User: What chemical problem does this site on a helix-turn-helix DNA binding domain protein pose for a 72-residue minibinder?

The target sequence: MAQQVINRPATTAQVQYLERIVGWIREVDADDEIAAQWAAYLGGEPEKDVTSLAITRLKEYLTIVRASRRAVTAPDAPAPGFYLHNEQVYEVKLSKADRPYAKVLSETTGRFTYDKGAIYHLEGATPMTLAEAAAYGKRTGRCCVCGRTLTNPTSVEAGIGPVCSGRFA

The starting binder: SSKGRRLIAIIDLEEMLFESEGEEKKLVKEALEKAKKVKTKEEMIKVLEDLLSKVKDEENKEVIKRDIEMLQ

Here is the predicted structure of the unmutated complex.
Amino acid sequence: MAQQVINRPATTAQVQYLERIVGWIREVDADDEIAAQWAAYLGGEPEKDVTSLAITRLKEYLTIVRASRRAVTAPDAPAPGFYLHNEQVYEVKLSKADRPYAKVLSETTGRFTYDKGAIYHLEGATPMTLAEAAAYGKRTGRCCVCGRTLTNPTSVEAGIGPVCSGRFA
Amino acid sequence: SSKGRRLIAIIDLEEMLFESEGEEKKLVKEALEKAKKVKTKEEMIKVLEDLLSKVKDEENKEVIKRDIEMLQ
């Protein structure tokens, strides 16, 4: 029977508990997309059955988020720096909590943006070399360090500017 | 509602992606990207059924079946 299910509101206790779980996820990763979606859910009209399921599943997810942070900080975690992966440039940085995270350079905008899953693909990777940086700049017309379009004729020919090339030993 | 249950399925796919390797990980990643774009439970069920037909890991199959049932 395709009868509409009666939506019962989440209880105050359920809402408060889900809010705490979302908060704990954000303490591990402030930019977590799952946490953001469920924060938005809580701002609407949360439903009793869905909220009950979400509490269970997000507690499991929190365990995964915490475990992924420990795995990235293990001996294979990439050092801060620039990496080439699938022809895209990534920058590994440390958060204020000293946790490595990865940003990807958009060839459209020239901006580095957070890429939640990328840090896993960079475990054990070798940092980008100056030769790879120059090749990227020649191919794209864009500096892989700062994301700006190369306009100086010497920099266009080299694929990288003199200041940015100093980021590579 | 359908949106909440679709979001729960997305949690499960994210966990599956973290724990999967090789070809299975690629399949799960592709399904997750589709799942983020769908707007109805029927579309989500199609994404999950397609993934179910491709994965080989029995625990992953069980999670996918559970989510399909949840969405119906």

Expert: The site is mostly helical and mixes greasy side chains, including target W38, L53, Y61 and I64, with charged ones such as R57 and E60. A binder has to cover the former while accommodating the latter. All structures and binding effects here come from prediction, not laboratory measurement. Each mutant is compared with the template, the best design up to that point.

User: What happens to binding when the binder carries E15V?

Expert: Predicted binding improves. In the binder's first helix, E15 lies against target E60, Y61 and I64 and hydrogen-bonds to the Y61 backbone, but puts its negative charge near E60. Valine keeps the packing on Y61 and I64. Removing the repulsion plausibly outweighs losing the hydrogen bond and binder I11's contact with Y61. This mutant becomes the template.

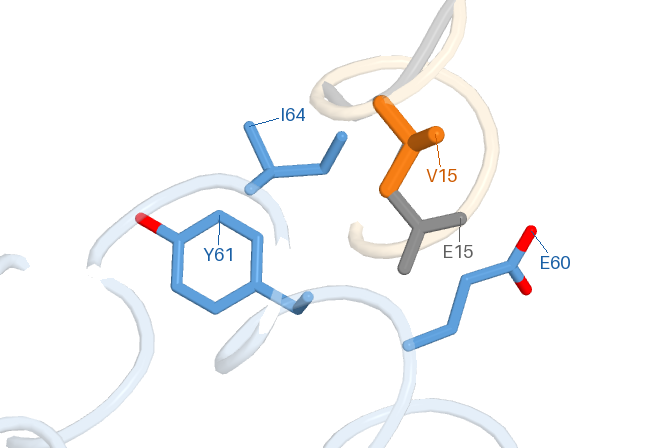
E15V beside target E60, Y61 and I64, with the old side chain gray, the new one orange and target residues blue. Throughout, dashed lines are the polar contacts of just the one model drawn; the text follows the consensus of the predictions, so the two can differ.

User: How does K29G change affinity?

Expert: It probably leaves it unchanged, going by the prediction. K29, in the second helix, only grazes target Y114 and D115, so glycine seems to give up little. The binder shifts, and its F18 leaves target Y120.

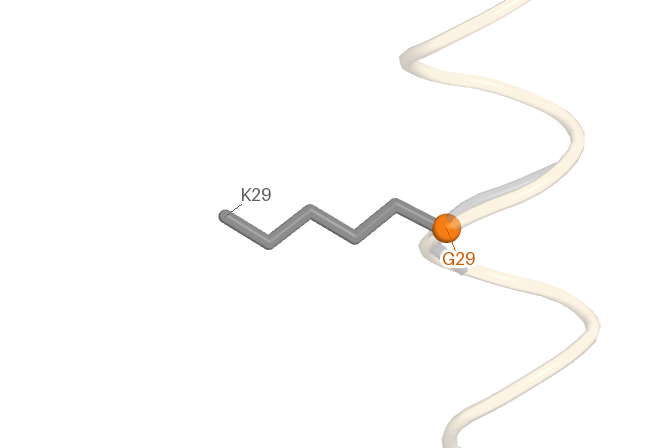
K29G, overlaid, with no target residue close enough to show.

User: Rate S1R as a modification.

Expert: Neutral, the model suggests. The backbone of the binder's first residue hydrogen-bonds to target E47, whereas arginine finds no lasting partner. Binder F18 again loses target Y120. Neither contact appears essential.

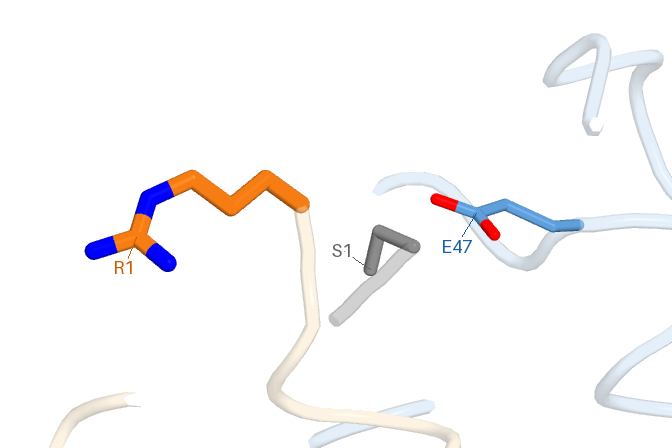
S1R near target E47.

User: Does I8R affect binding?

Expert: It seems to: predicted binding weakens drastically. I8, in the first helix, nestles against target W38, L53, A54 and R57. With arginine, no reliable binding arrangement emerges. A long, positive side chain presumably suits neither that greasy patch nor the neighboring R57.

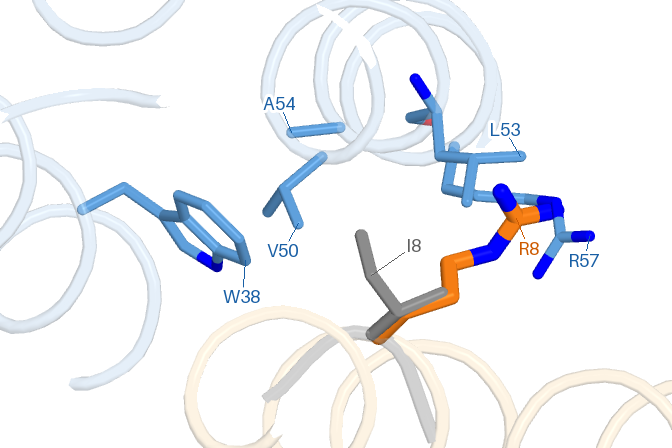
I8R placed on the template's pose, among target W38, V50, L53, A54 and R57.

User: What's the verdict on I11K?

Expert: Unfavorable, with much weaker binding expected. One helical turn along, I11 rests on target W38, R57 and L58. Lysine reaches I34 and Y61 but loses W38 and brings a positive charge close to R57. Repulsion and partial burial of that charge are likely costs.

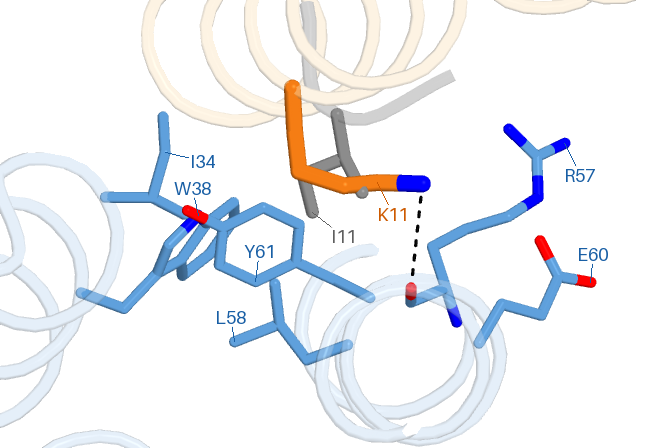
I11K among target I34, W38, R57, L58, E60 and Y61.

User: Classify I11M as affinity-enhancing, affinity-reducing or neutral.

Expert: Affinity-reducing in the prediction, though less severely than lysine. Methionine keeps isoleucine's partners and adds target I34 and Y61, while binder F18 gains target S68. Those contacts don't explain the decline. Since both flexible, unbranched replacements fare worse, isoleucine's compact, branched shape may matter alongside its hydrophobicity.

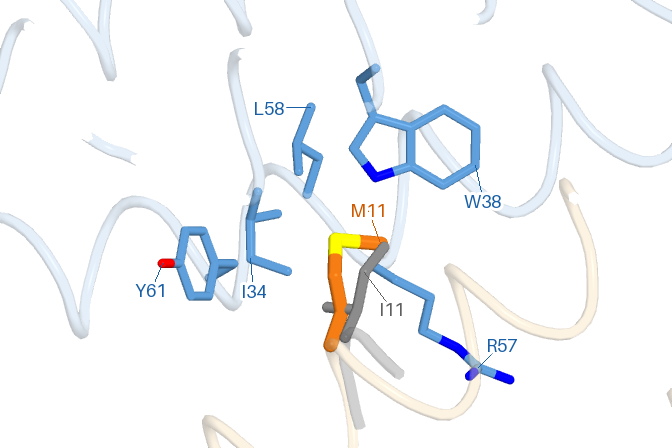
I11M among target I34, W38, R57, L58 and Y61.

User: What happens with E19Y?

Expert: Binding is predicted to improve. Late in the first helix, E19 merely brushes target I64 and H121. Tyrosine settles against I64, while the binder shifts and its V15 lets go of that residue. An aromatic ring plausibly covers this nonpolar side chain better than a carboxylate can. The template now carries E15V and E19Y.

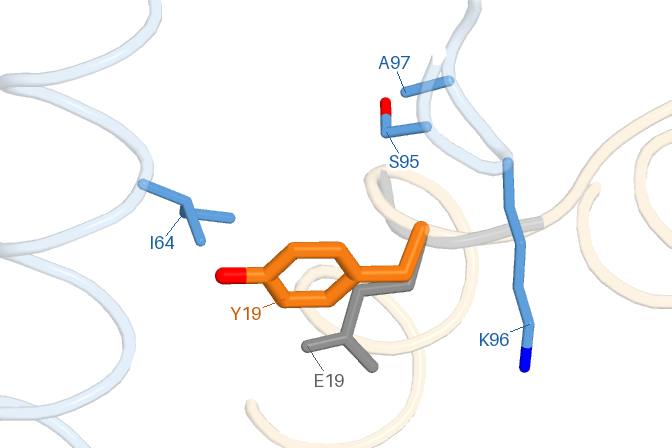
E19Y, overlaid, with target I64, S95, K96 and A97.

User: How does L7F change affinity?

Expert: The model leaves it about the same. At this first-helix position, leucine and phenylalanine both lean on target Q37 and W38, so the ring apparently fits without adding much.

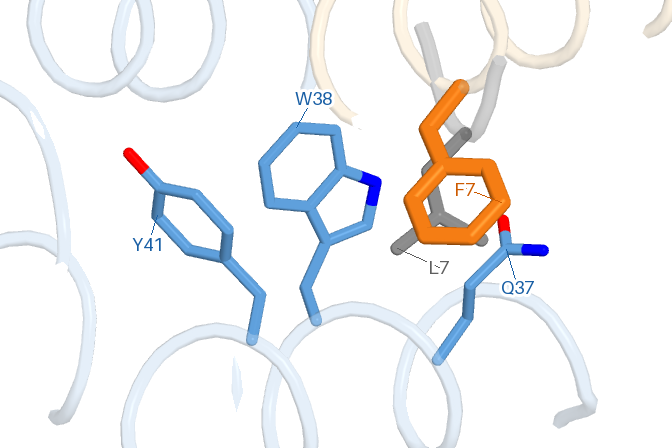
L7F beside target Q37, W38 and Y41.

User: How would you rate E21R?

Expert: Most likely neutral, as computed. E21, in the loop after the first helix, touches target S95. Arginine instead contacts and hydrogen-bonds to target H121. The binder repositions, bringing its F18, K26 and K29 onto target G117, Q88 and V104, respectively, yet these additions yield no clear gain.

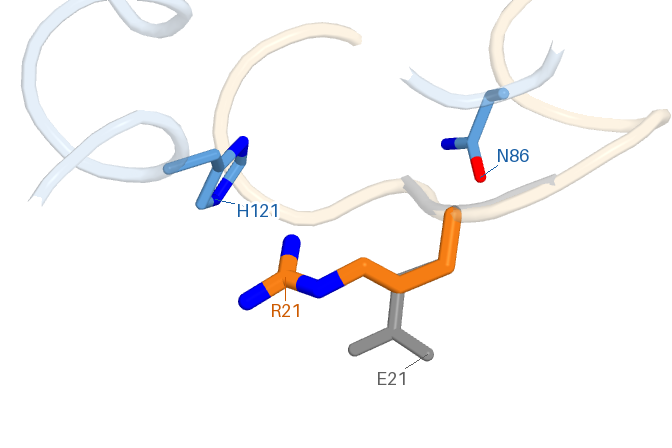
E21R, overlaid, with target N86 and H121.

User: Tell me whether R66Y affects binding.

Expert: It isn't predicted to. R66, in the fourth helix, sits near the like charge of target R57. Tyrosine removes that pairing but only skims target L53 and R57. The repulsion may be mild to begin with.

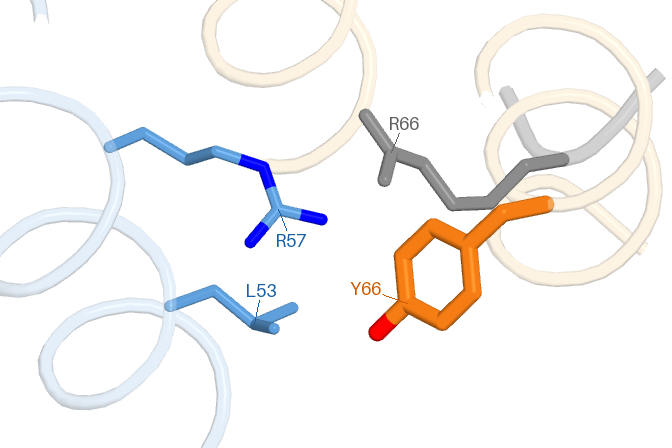
R66Y near target L53 and R57.

User: And the verdict on E21Y?

Expert: Indifferent, with no real change expected. The loop loses its contact with target S95, the binder moves, and tyrosine finds no stable replacement. That suggests the S95 contact is worth little.

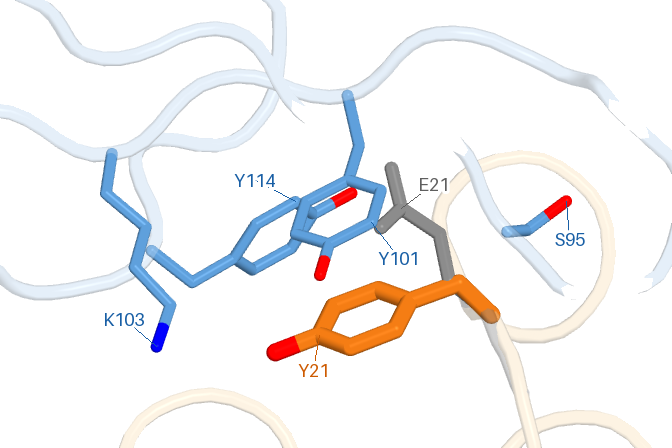
E21Y, overlaid, with target S95, Y101, K103 and Y114.

User: Which class does M70L fall into?

Expert: Neutral, by prediction. Methionine and leucine both rest on target L53 from the fourth helix, and either nonpolar side chain seems adequate.

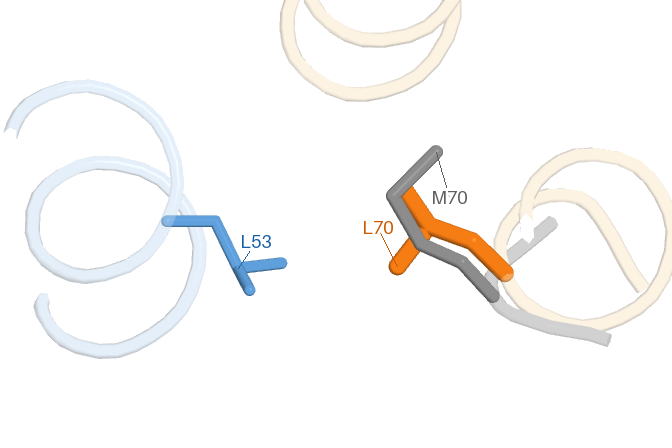
M70L against target L53.

User: What happens when the binder carries N60Q?

Expert: Modelled binding stays level. Neither amide at this fourth-helix position holds a contact with the target. The binder shifts: its F18 meets target G117 and makes a backbone hydrogen bond to H121, and its E21 hydrogen-bonds to target N86, without evident benefit.

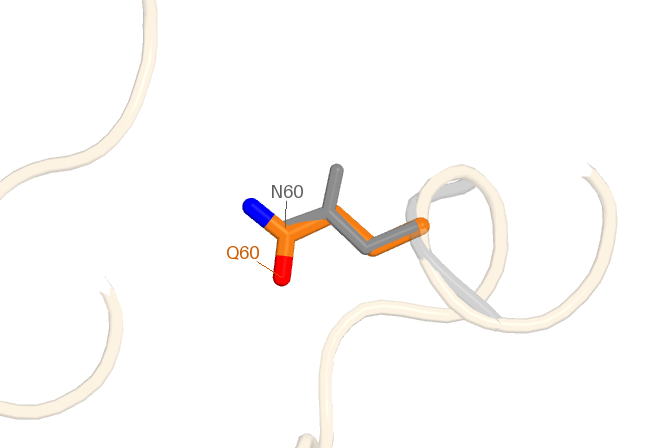
N60Q, overlaid, with no target residue close enough to show.

User: What does E21N do to affinity?

Expert: Predicted affinity is essentially unchanged. Asparagine trades target S95 for a faint touch on N86, the pose moves, and binder I8 loses target A54. With negative, positive, aromatic and amide side chains performing alike, this loop position looks permissive.

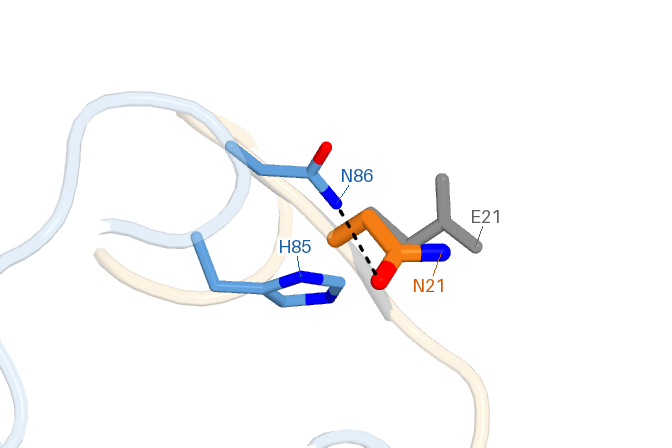
E21N, overlaid, with target H85 and N86.

User: Rate R66K.

Expert: Neutral, according to the model. Lysine keeps the positive charge but no longer stays near target R57 or any other target residue. This again suggests that the original repulsion costs little.

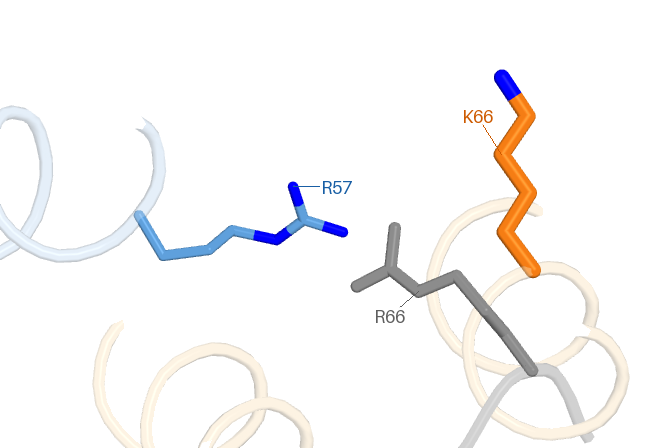
R66K with target R57.

User: Does R66W affect how the binder binds?

Expert: It doesn't appear to in the prediction. Tryptophan replaces the like-charge pairing with packing on target L53 and R57, but binder M70 loses L53. One contact may simply substitute for another.

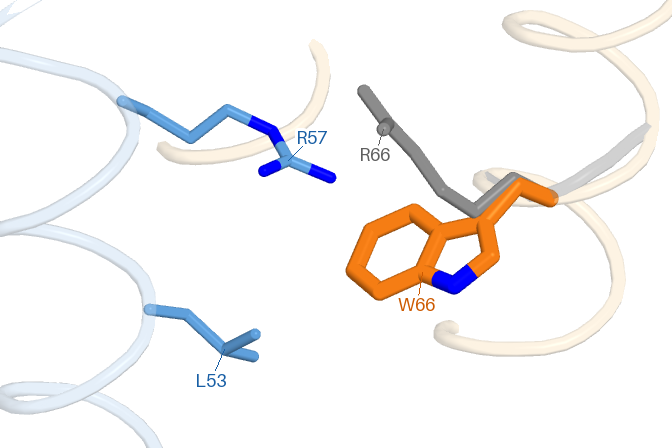
R66W, overlaid, with target L53 and R57.

User: What's the verdict on K25L?

Expert: Indifferent: computed binding holds about level. Neither lysine nor leucine engages the target consistently from this second-helix position, so the added hydrophobicity seems to go unused. Binder I11 regains target Y61, to no clear effect.

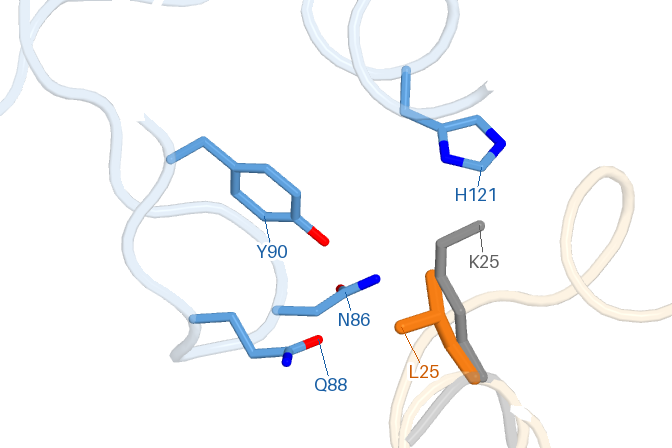
K25L, overlaid, with target N86, Q88, Y90 and H121.

User: How would you classify F18Y?

Expert: Neutral is the prediction. From the first helix, F18 lies against target I64 and R99. Tyrosine keeps I64 but loses R99 as the binder shifts. The ring may be what counts, with the hydroxyl adding little.

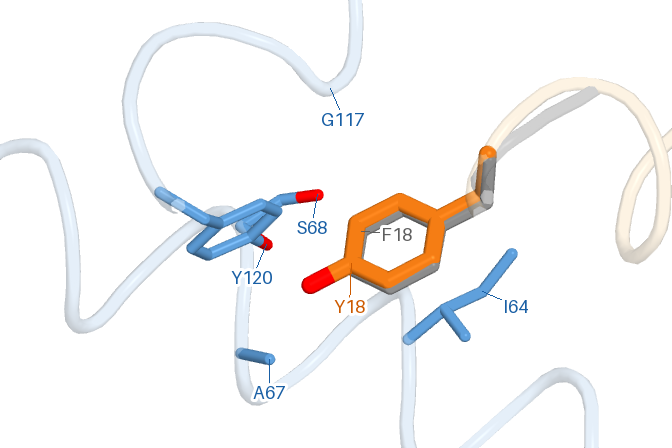
F18Y, overlaid, with target I64, A67, S68, G117 and Y120.

User: Which design comes out best overall?

Expert: The one carrying just E15V and E19Y. It has a confidently modelled interface and is predicted to bind far better than the starting binder.

Its sequence: SSKGRRLIAIIDLEVMLFYSEGEEKKLVKEALEKAKKVKTKEEMIKVLEDLLSKVKDEENKEVIKRDIEMLQ

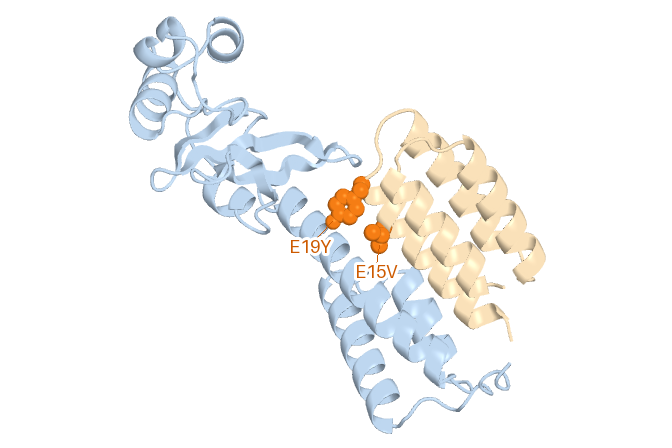
The final complex, with the target pale blue, the binder pale orange and the E15V and E19Y side chains as orange spheres.

User: So what does this target want from a binder?

Expert: The predictions favor a largely nonpolar face along the binder's first helix. Isoleucines at binder positions 8 and 11 appear to anchor it around target W38, L53, A54, R57 and L58. Valine at 15 covers target Y61, and aromatic rings at 18 and 19 cover I64. Binder D12 forms a salt bridge with target R57, although no mutant tests its worth.

Leucine or phenylalanine serves at binder position 7, and methionine or leucine at 70. Positions 1, 21, 25, 29, 60 and 66 tolerate the replacements tried without rewarding them, even where new contacts appear.

For predicted binding, avoid positive charges at binder positions 8 and 11, methionine at 11, and glutamate at 15, near target E60, or at 19, beside target I64.